The target was a VRR-NUC domain-containing protein from Gammaproteobacteria: MHCVATEHAEQVALMRWAAAAVKRHPDLALLFAIPNGGQRHKLVAAKLRAEGVRPGVPDLFLPAPRGPHHGLFVEMKRTVGGAVSSVQKVWHRELAARGYHVVVCRGWEQAQAAILEYLCMTGVA

The starting binder was a nanobody (VHH): EVQLQASGGGLVQAGGSLRLSCAASGRTFGDYPMAWFRQAPGKEREFVTAISGLGFFKSYTDSVKGRFTISRDNAKNTVYLEMNSLKPEDTAVYYCATPRYRGYVDVEDEDFYAYWGQGTQVTVSS

A model of the two together, with the target as the first chain:
């Protein structure tokens, strides 16, 4: 039996790395989490939807342009399992079509590598 | 048009090693992820490994972790799969694949990939 960390635990680990890496990569100070799903009381869920929270939006956004992209969205998943829903796929494709880079990352280490690669991107679309 | 040519397969004894190559043509290769999938007789095609355009980001299915290593040489438009400690259950046709677009990346999703090579047979005898 394999013990697999939750998506939450993976995202916390990533954010701890990002905070520690800001001196080396200053734009990581702009990386932030986008409110999304999870179990909530239905009154809280209704309020958040009314305030503009949308199902399927990726978990993290780095609004720092690199190369041909206006910014990076990261969809966090567990290292094993963790399907991308149809609603998430729609968001991923719509954001990519508008010039954002969108990456599905399974585990914090994969997300770290994807962010570092993004920060190295050059060129034009 | 994007074209992929997989090679390097063959017959090897259990515990042996092989190196697969996938040569790409028809576009700038280093902007795009590349992956290997495999299909054993009577089974569905499954994800094996993938590498991002610049190589910072790699993914491996659990059954090959520690035994397989993906790498790429963007100057040669080629991705490699080093397979060590091969087992009979690794027997399959191995296909390389790459997506149509570079903006959205989900390397483990078969539907992400649009261009596929013809495959190369790997046979591991016990």

All structures and binding outcomes here came from computation, not measurement. Residues are numbered sequentially along each chain, not by an antibody scheme.

The site had two main parts. The binder's CDR2 lay against a target helix carrying Q110, A113, L116, E117 and C120. Its CDR3 paired backbone to backbone with the target strand from H101 to R106 and reached target K89 and H92 on another helix. Each candidate was made from, and compared with, the reference: the best design so far, initially the starting binder.

The first candidate changed D to H at position 109 and D to G at position 111, both in CDR3. Binder D109 had formed a salt bridge with target K89, while D111 had no lasting contact. Predicted affinity fell sharply, and the binder could not be placed reliably. Losing the charge pair or loosening the loop with glycine could each have contributed.

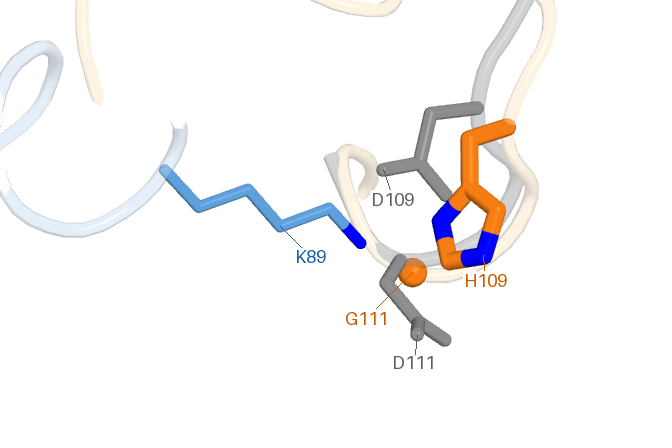
Binder H109 and G111 overlaid on the reference pose near target K89, with old side chains gray, new ones orange and target residues blue. Each close-up shows one of several predicted models, with close polar atoms joined by dashes; some don't hold up in repeat predictions, and the text doesn't count them.

In CDR2, F to M at position 57 replaced a ring that had rested against target Q110. The calculation strongly disfavored it. The methionine touched target Q110 and A114, but CDR3 shifted: binder Y104 took over from G103 in pairing with target V102 and lost its hydrogen bond to target H92. The cost may have come from this disturbed strand pairing.

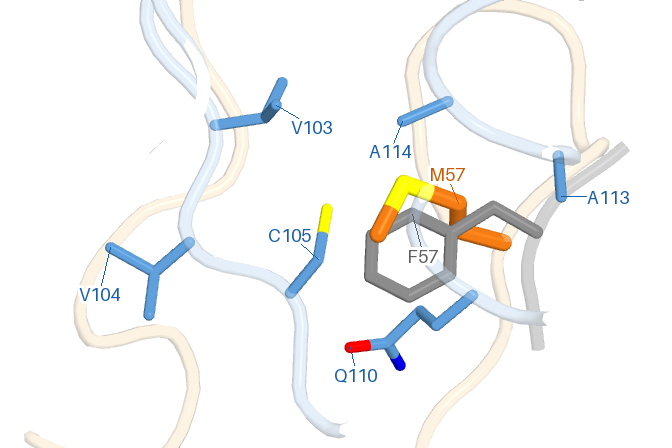
F to M at position 57, with target V103, V104, C105, Q110, A113 and A114.

Another candidate combined F to N at position 57, G to F at position 103 and Y to W at position 104. Binder F57 had touched target Q110, and the G103 backbone had bonded to target H101 and V102. Binder Y104 had hydrogen-bonded to target H92 and lain against H92, V102 and V104. The combination was predicted to be very harmful. No dependable pose emerged; two enlarged neighbors may have crowded the strand, though no single mutation could be blamed.

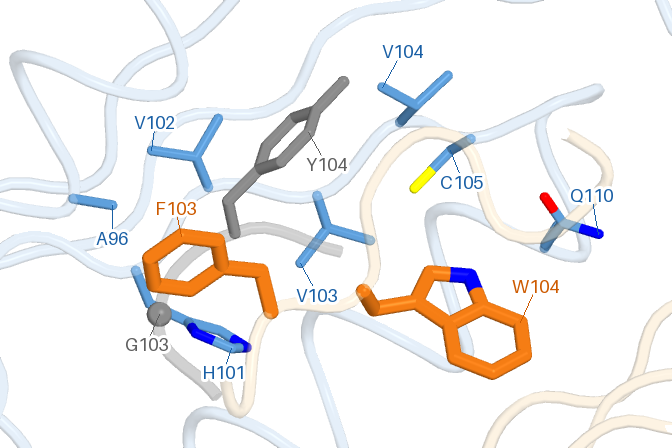
Binder F103 and W104 overlaid on the reference pose, with target A96, H101 to C105 and Q110.

D to E at position 106 came with E to N at position 108. Both original CDR3 acids had formed salt bridges with target R106, and binder D106 had also touched target V104. Predicted affinity dropped steeply. Binder E106 turned to target K89 and R93, N108 held no contact, and Y104 lost target H92 and V102. A new salt bridge to target R93 apparently could not make up for these losses.

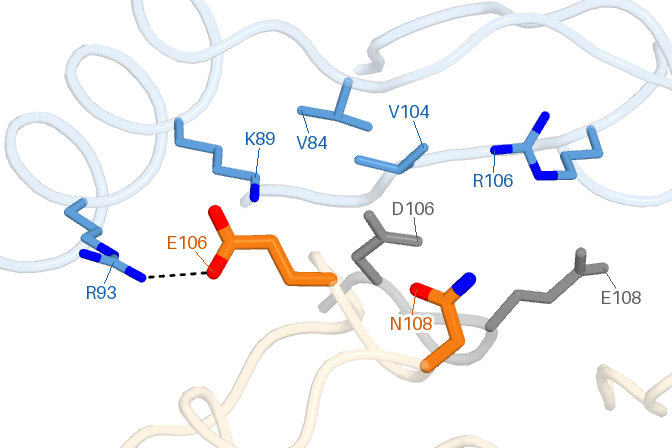
Binder E106 and N108, with target V84, K89, R93, V104 and R106.

Next came G to V at position 103, V to S at position 105 and D to W at position 109. Binder G103 and V105 had supplied backbone bonds to the strand, V105 had covered target V103, and D109 had paired with target K89. This set was heavily disfavored by the calculation. Its pose was uncertain, plausibly because a nonpolar contact and a charge pair were removed together.

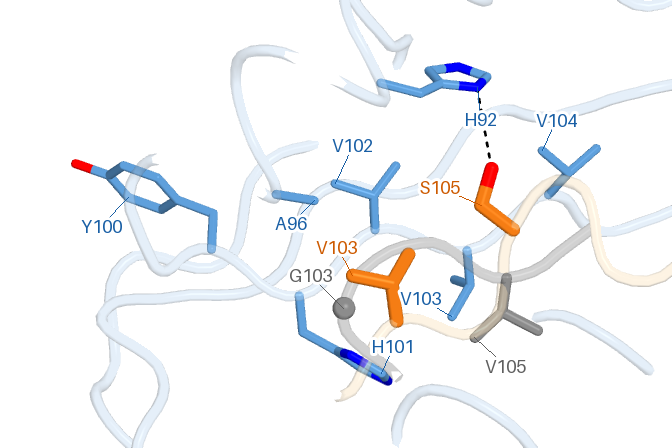
Binder V103 and S105, with target H92, A96 and Y100 to V104.

S to T at position 52 was then paired with F to M at position 57. In CDR2, S52 had hydrogen-bonded to target E117, and F57 had met target Q110. Predicted affinity rose, and this candidate became the reference. Binder T52 kept the bond, while M57 lay against target Q110 and A113. Since M57 alone had been strongly disfavored, threonine made the difference in this pairing. Its extra methyl group may have steadied the loop, but it was never tried alone.

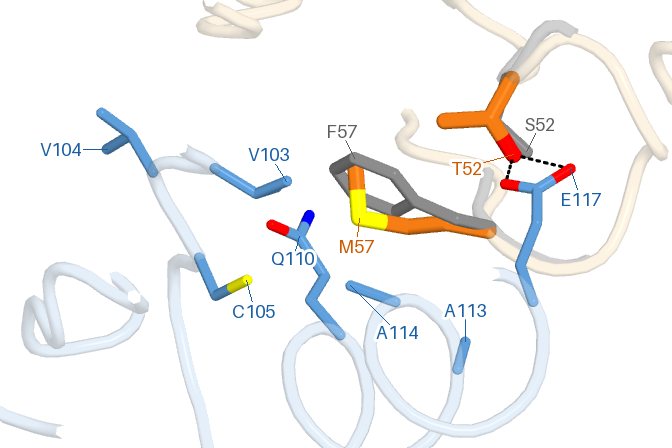
Binder T52 and M57, with target V103 to C105, Q110, A113, A114 and E117.

The following candidate carried G to A at position 53, L to I at position 54 and D to E at position 109. Binder G53 had grazed target E117, L54 had bonded to E117 through its backbone and touched target C120, and D109 had paired with target K89. A large fall in predicted affinity followed. Binder A53 and I54 preserved the old contacts, with I54 adding target M121, but E109 scarcely met K89. The longer acid may have spoiled the salt bridge's geometry, although the CDR2 mutations could also have mattered.

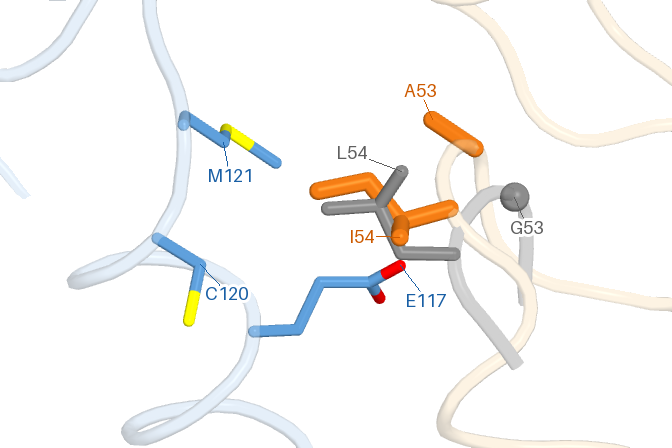
Binder A53 and I54, with target E117, C120 and M121.

R to L at position 102 was tested with D to N at position 109. Binder R102 had only brushed target P68 and H101, whereas D109 had its salt bridge to target K89. The pair was predicted to be harmful. Neither new residue held a contact, and binder Y104 lost its bond to target H92, though E108 gained one to target Q110. Neutralizing position 109 was a plausible cause, but was not isolated.

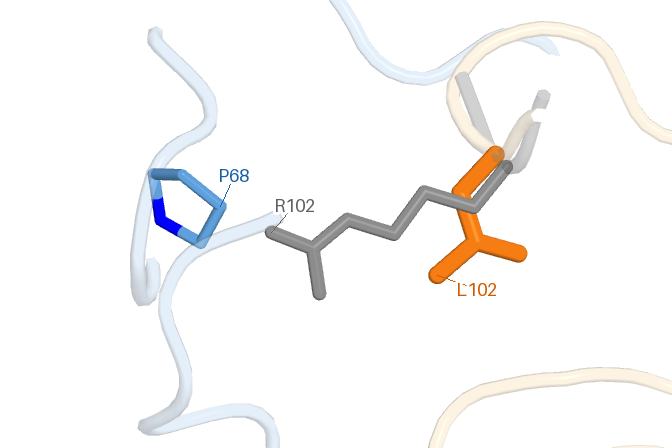
R to L at position 102, with target P68.

G to R at position 53 and K to D at position 58 altered CDR2 residues that had lightly touched target E117 and Q110, respectively. The calculation disfavored this candidate. Binder R53 reached target M121, D58 stayed marginal, and the F56 backbone gained a bond to target E117. These contacts did not explain the decline.

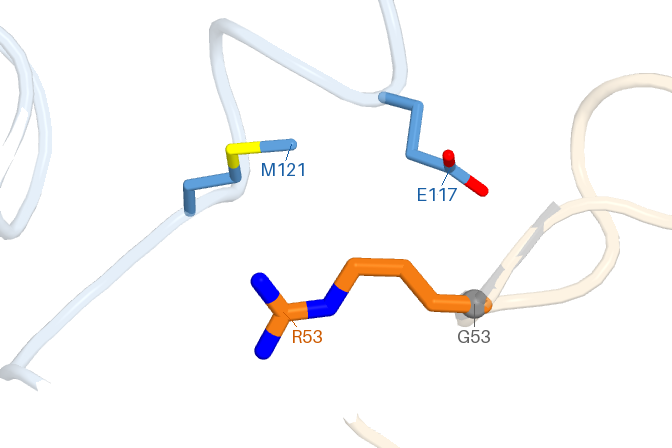
G to R at position 53, with target E117 and M121.

T to Y at position 52 accompanied L to T at position 54. Both old residues had hydrogen-bonded to target E117, and binder L54 had also leaned on E117 and C120. Predicted affinity fell greatly, and no pose could be trusted. Tyrosine may have been too large for a spot that suited serine and threonine, while the mutation at 54 removed nonpolar surface.

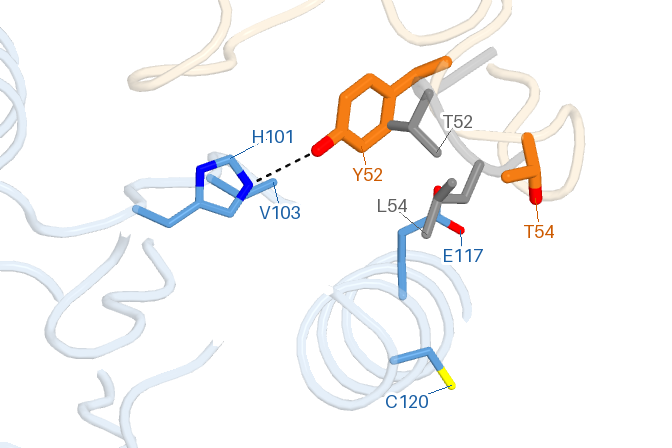
Binder Y52 and T54, with target H101, V103, E117 and C120.

S to N at position 59 was combined with Y to W at position 104. Binder S59 had hydrogen-bonded to target Q110, while Y104 had bonded to target H92 and lain over V102 and V104. The calculation strongly disfavored the pair. Binder N59 kept its bond, but W104 took over backbone pairing with target V102 from G103 and V105. The larger ring, lacking tyrosine's hydroxyl, probably pushed the strand pairing out of register.

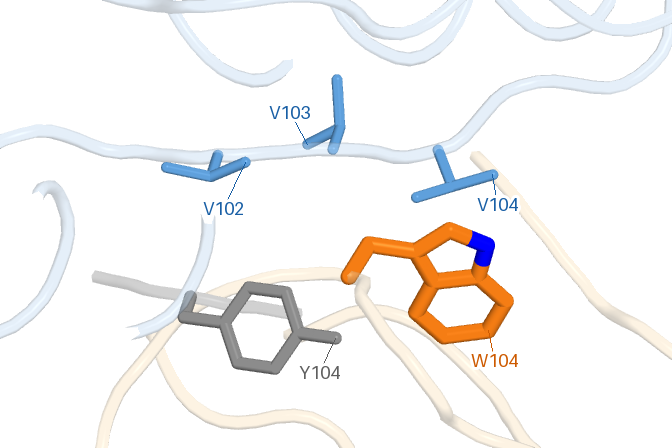
Y to W at position 104, with the old binder overlaid on the new pose beside target V102, V103 and V104.

K to P at position 58 replaced a residue that had just skimmed target Q110. Predicted affinity fell. The proline made no lasting contact, although binder F56 gained a backbone bond to target E117. Proline's rigid ring and missing amide hydrogen may have strained CDR2.

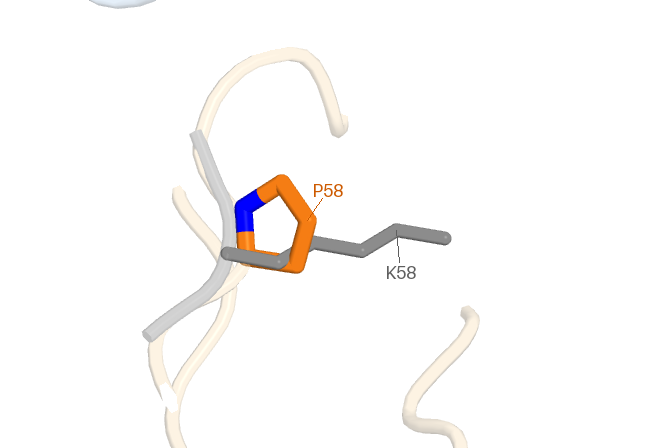
K to P at position 58, with no target residue close enough to draw.

M to Y at position 57 exchanged the side chain lying against target Q110 and A113. It was predicted to be very harmful. Tyrosine kept both contacts and added a hydrogen bond to Q110, so the contacts offered no explanation. Phenylalanine had been accommodated in the starting binder, which suggested trouble with the hydroxyl, or with a ring alongside binder T52.

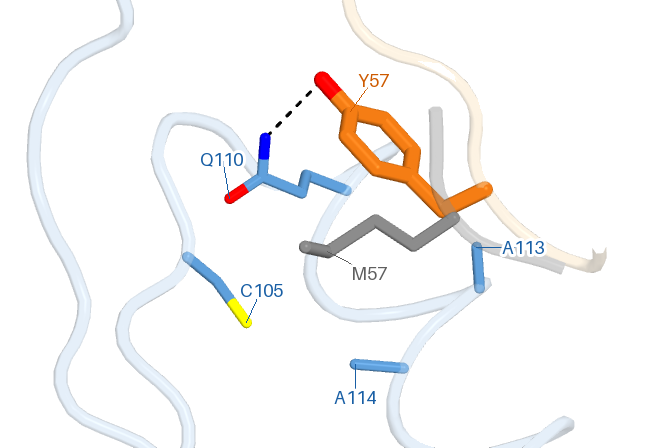
M to Y at position 57, with target C105, Q110, A113 and A114.

A further candidate changed G to S at position 30, G to N at position 103 and F to S at position 112. Binder G30 in CDR1 and F112 in CDR3 had no stable contacts, while G103 had made backbone bonds to target H101 and V102. The calculation favored it, and all three mutations entered the reference. Binder N103 kept the V102 pairing, rested on target A96 and hydrogen-bonded to the backbones of target A96 and Y100, while Y104 lost contact with target V104. The asparagine's new bonds were a likely benefit, but the serines could have contributed indirectly.

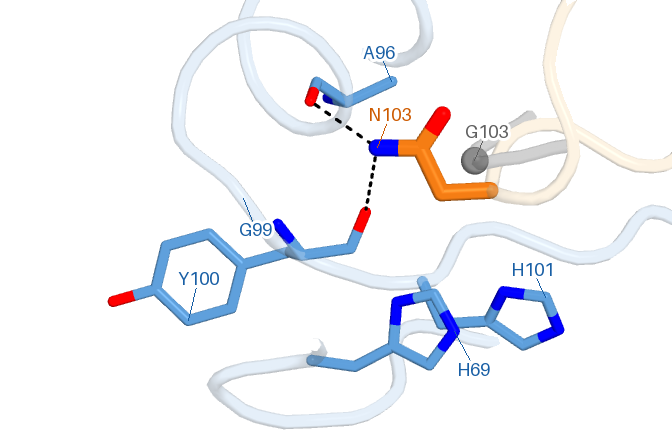
G to N at position 103, with target H69, A96, G99, Y100 and H101.

V to L at position 107 lengthened a CDR3 residue with no persistent target contact. It was predicted to be helpful and was kept. Leucine made no lasting contact either, but binder M57 reached target V103, and the K58 backbone replaced S59 in bonding to target Q110. Binder E108 lost its packing against target R106 while keeping the salt bridge. The benefit was presumably indirect, through the seating of the loops.

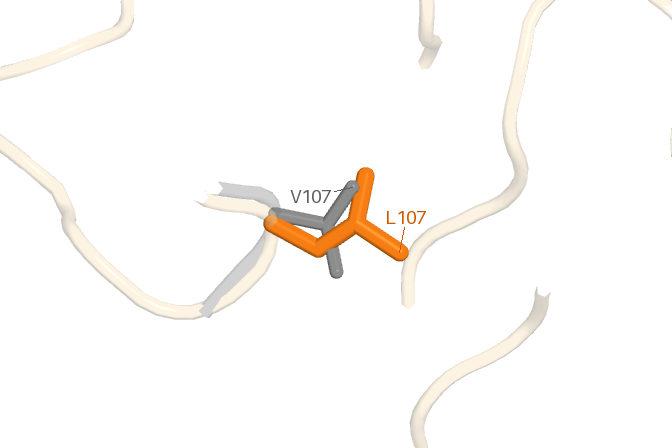
V to L at position 107, with no target residue close enough to draw.

That candidate was the best overall, carrying S30, T52, M57, N103, L107 and S112, and its predicted affinity was far above that of the starting binder: EVQLQASGGGLVQAGGSLRLSCAASGRTFSDYPMAWFRQAPGKEREFVTAITGLGFMKSYTDSVKGRFTISRDNAKNTVYLEMNSLKPEDTAVYYCATPRYRNYVDLEDEDSYAYWGQGTQVTVSS

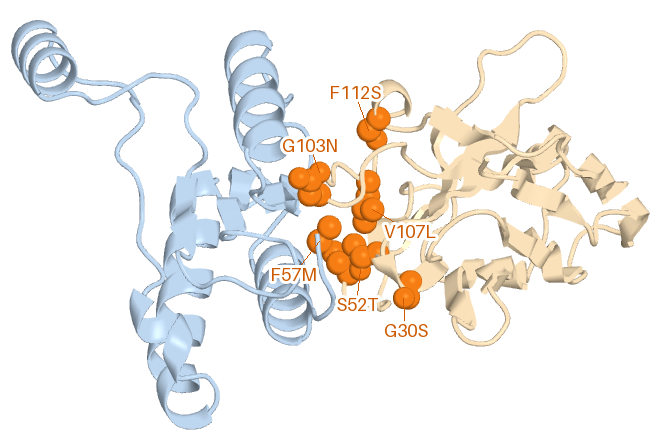
The final complex, with the target pale blue, the binder pale orange and side chains that differ from the start as orange spheres.

At the target helix, the predictions favored surrounding E117 with hydrogen bonds from a small hydroxyl residue at binder position 52 and the backbone of L54 and G55. Binder F56 supplied an aromatic cover for target A113, L116 and C120. Flexible, nonpolar M57 spanned helix and strand in the final, confidently modelled interface, but was favored only alongside T52.

At the strand, they favored binder positions 103 and 105 pairing in their original register, with a small amide at 103 and valine at 105. Binder Y104 served target H92, while the acids D106, E108 and D109 faced the basic patch of target R106 and K89. Every candidate that replaced one of these acids was disfavored, though each carried more than one mutation. Leucine was preferred to valine at binder position 107. The predictions argued against tyrosine at 57 and proline at 58 and, with less certain attribution, against bulky rings at 52 or 103 and tryptophan at 104. Added contacts alone did not reliably raise predicted affinity.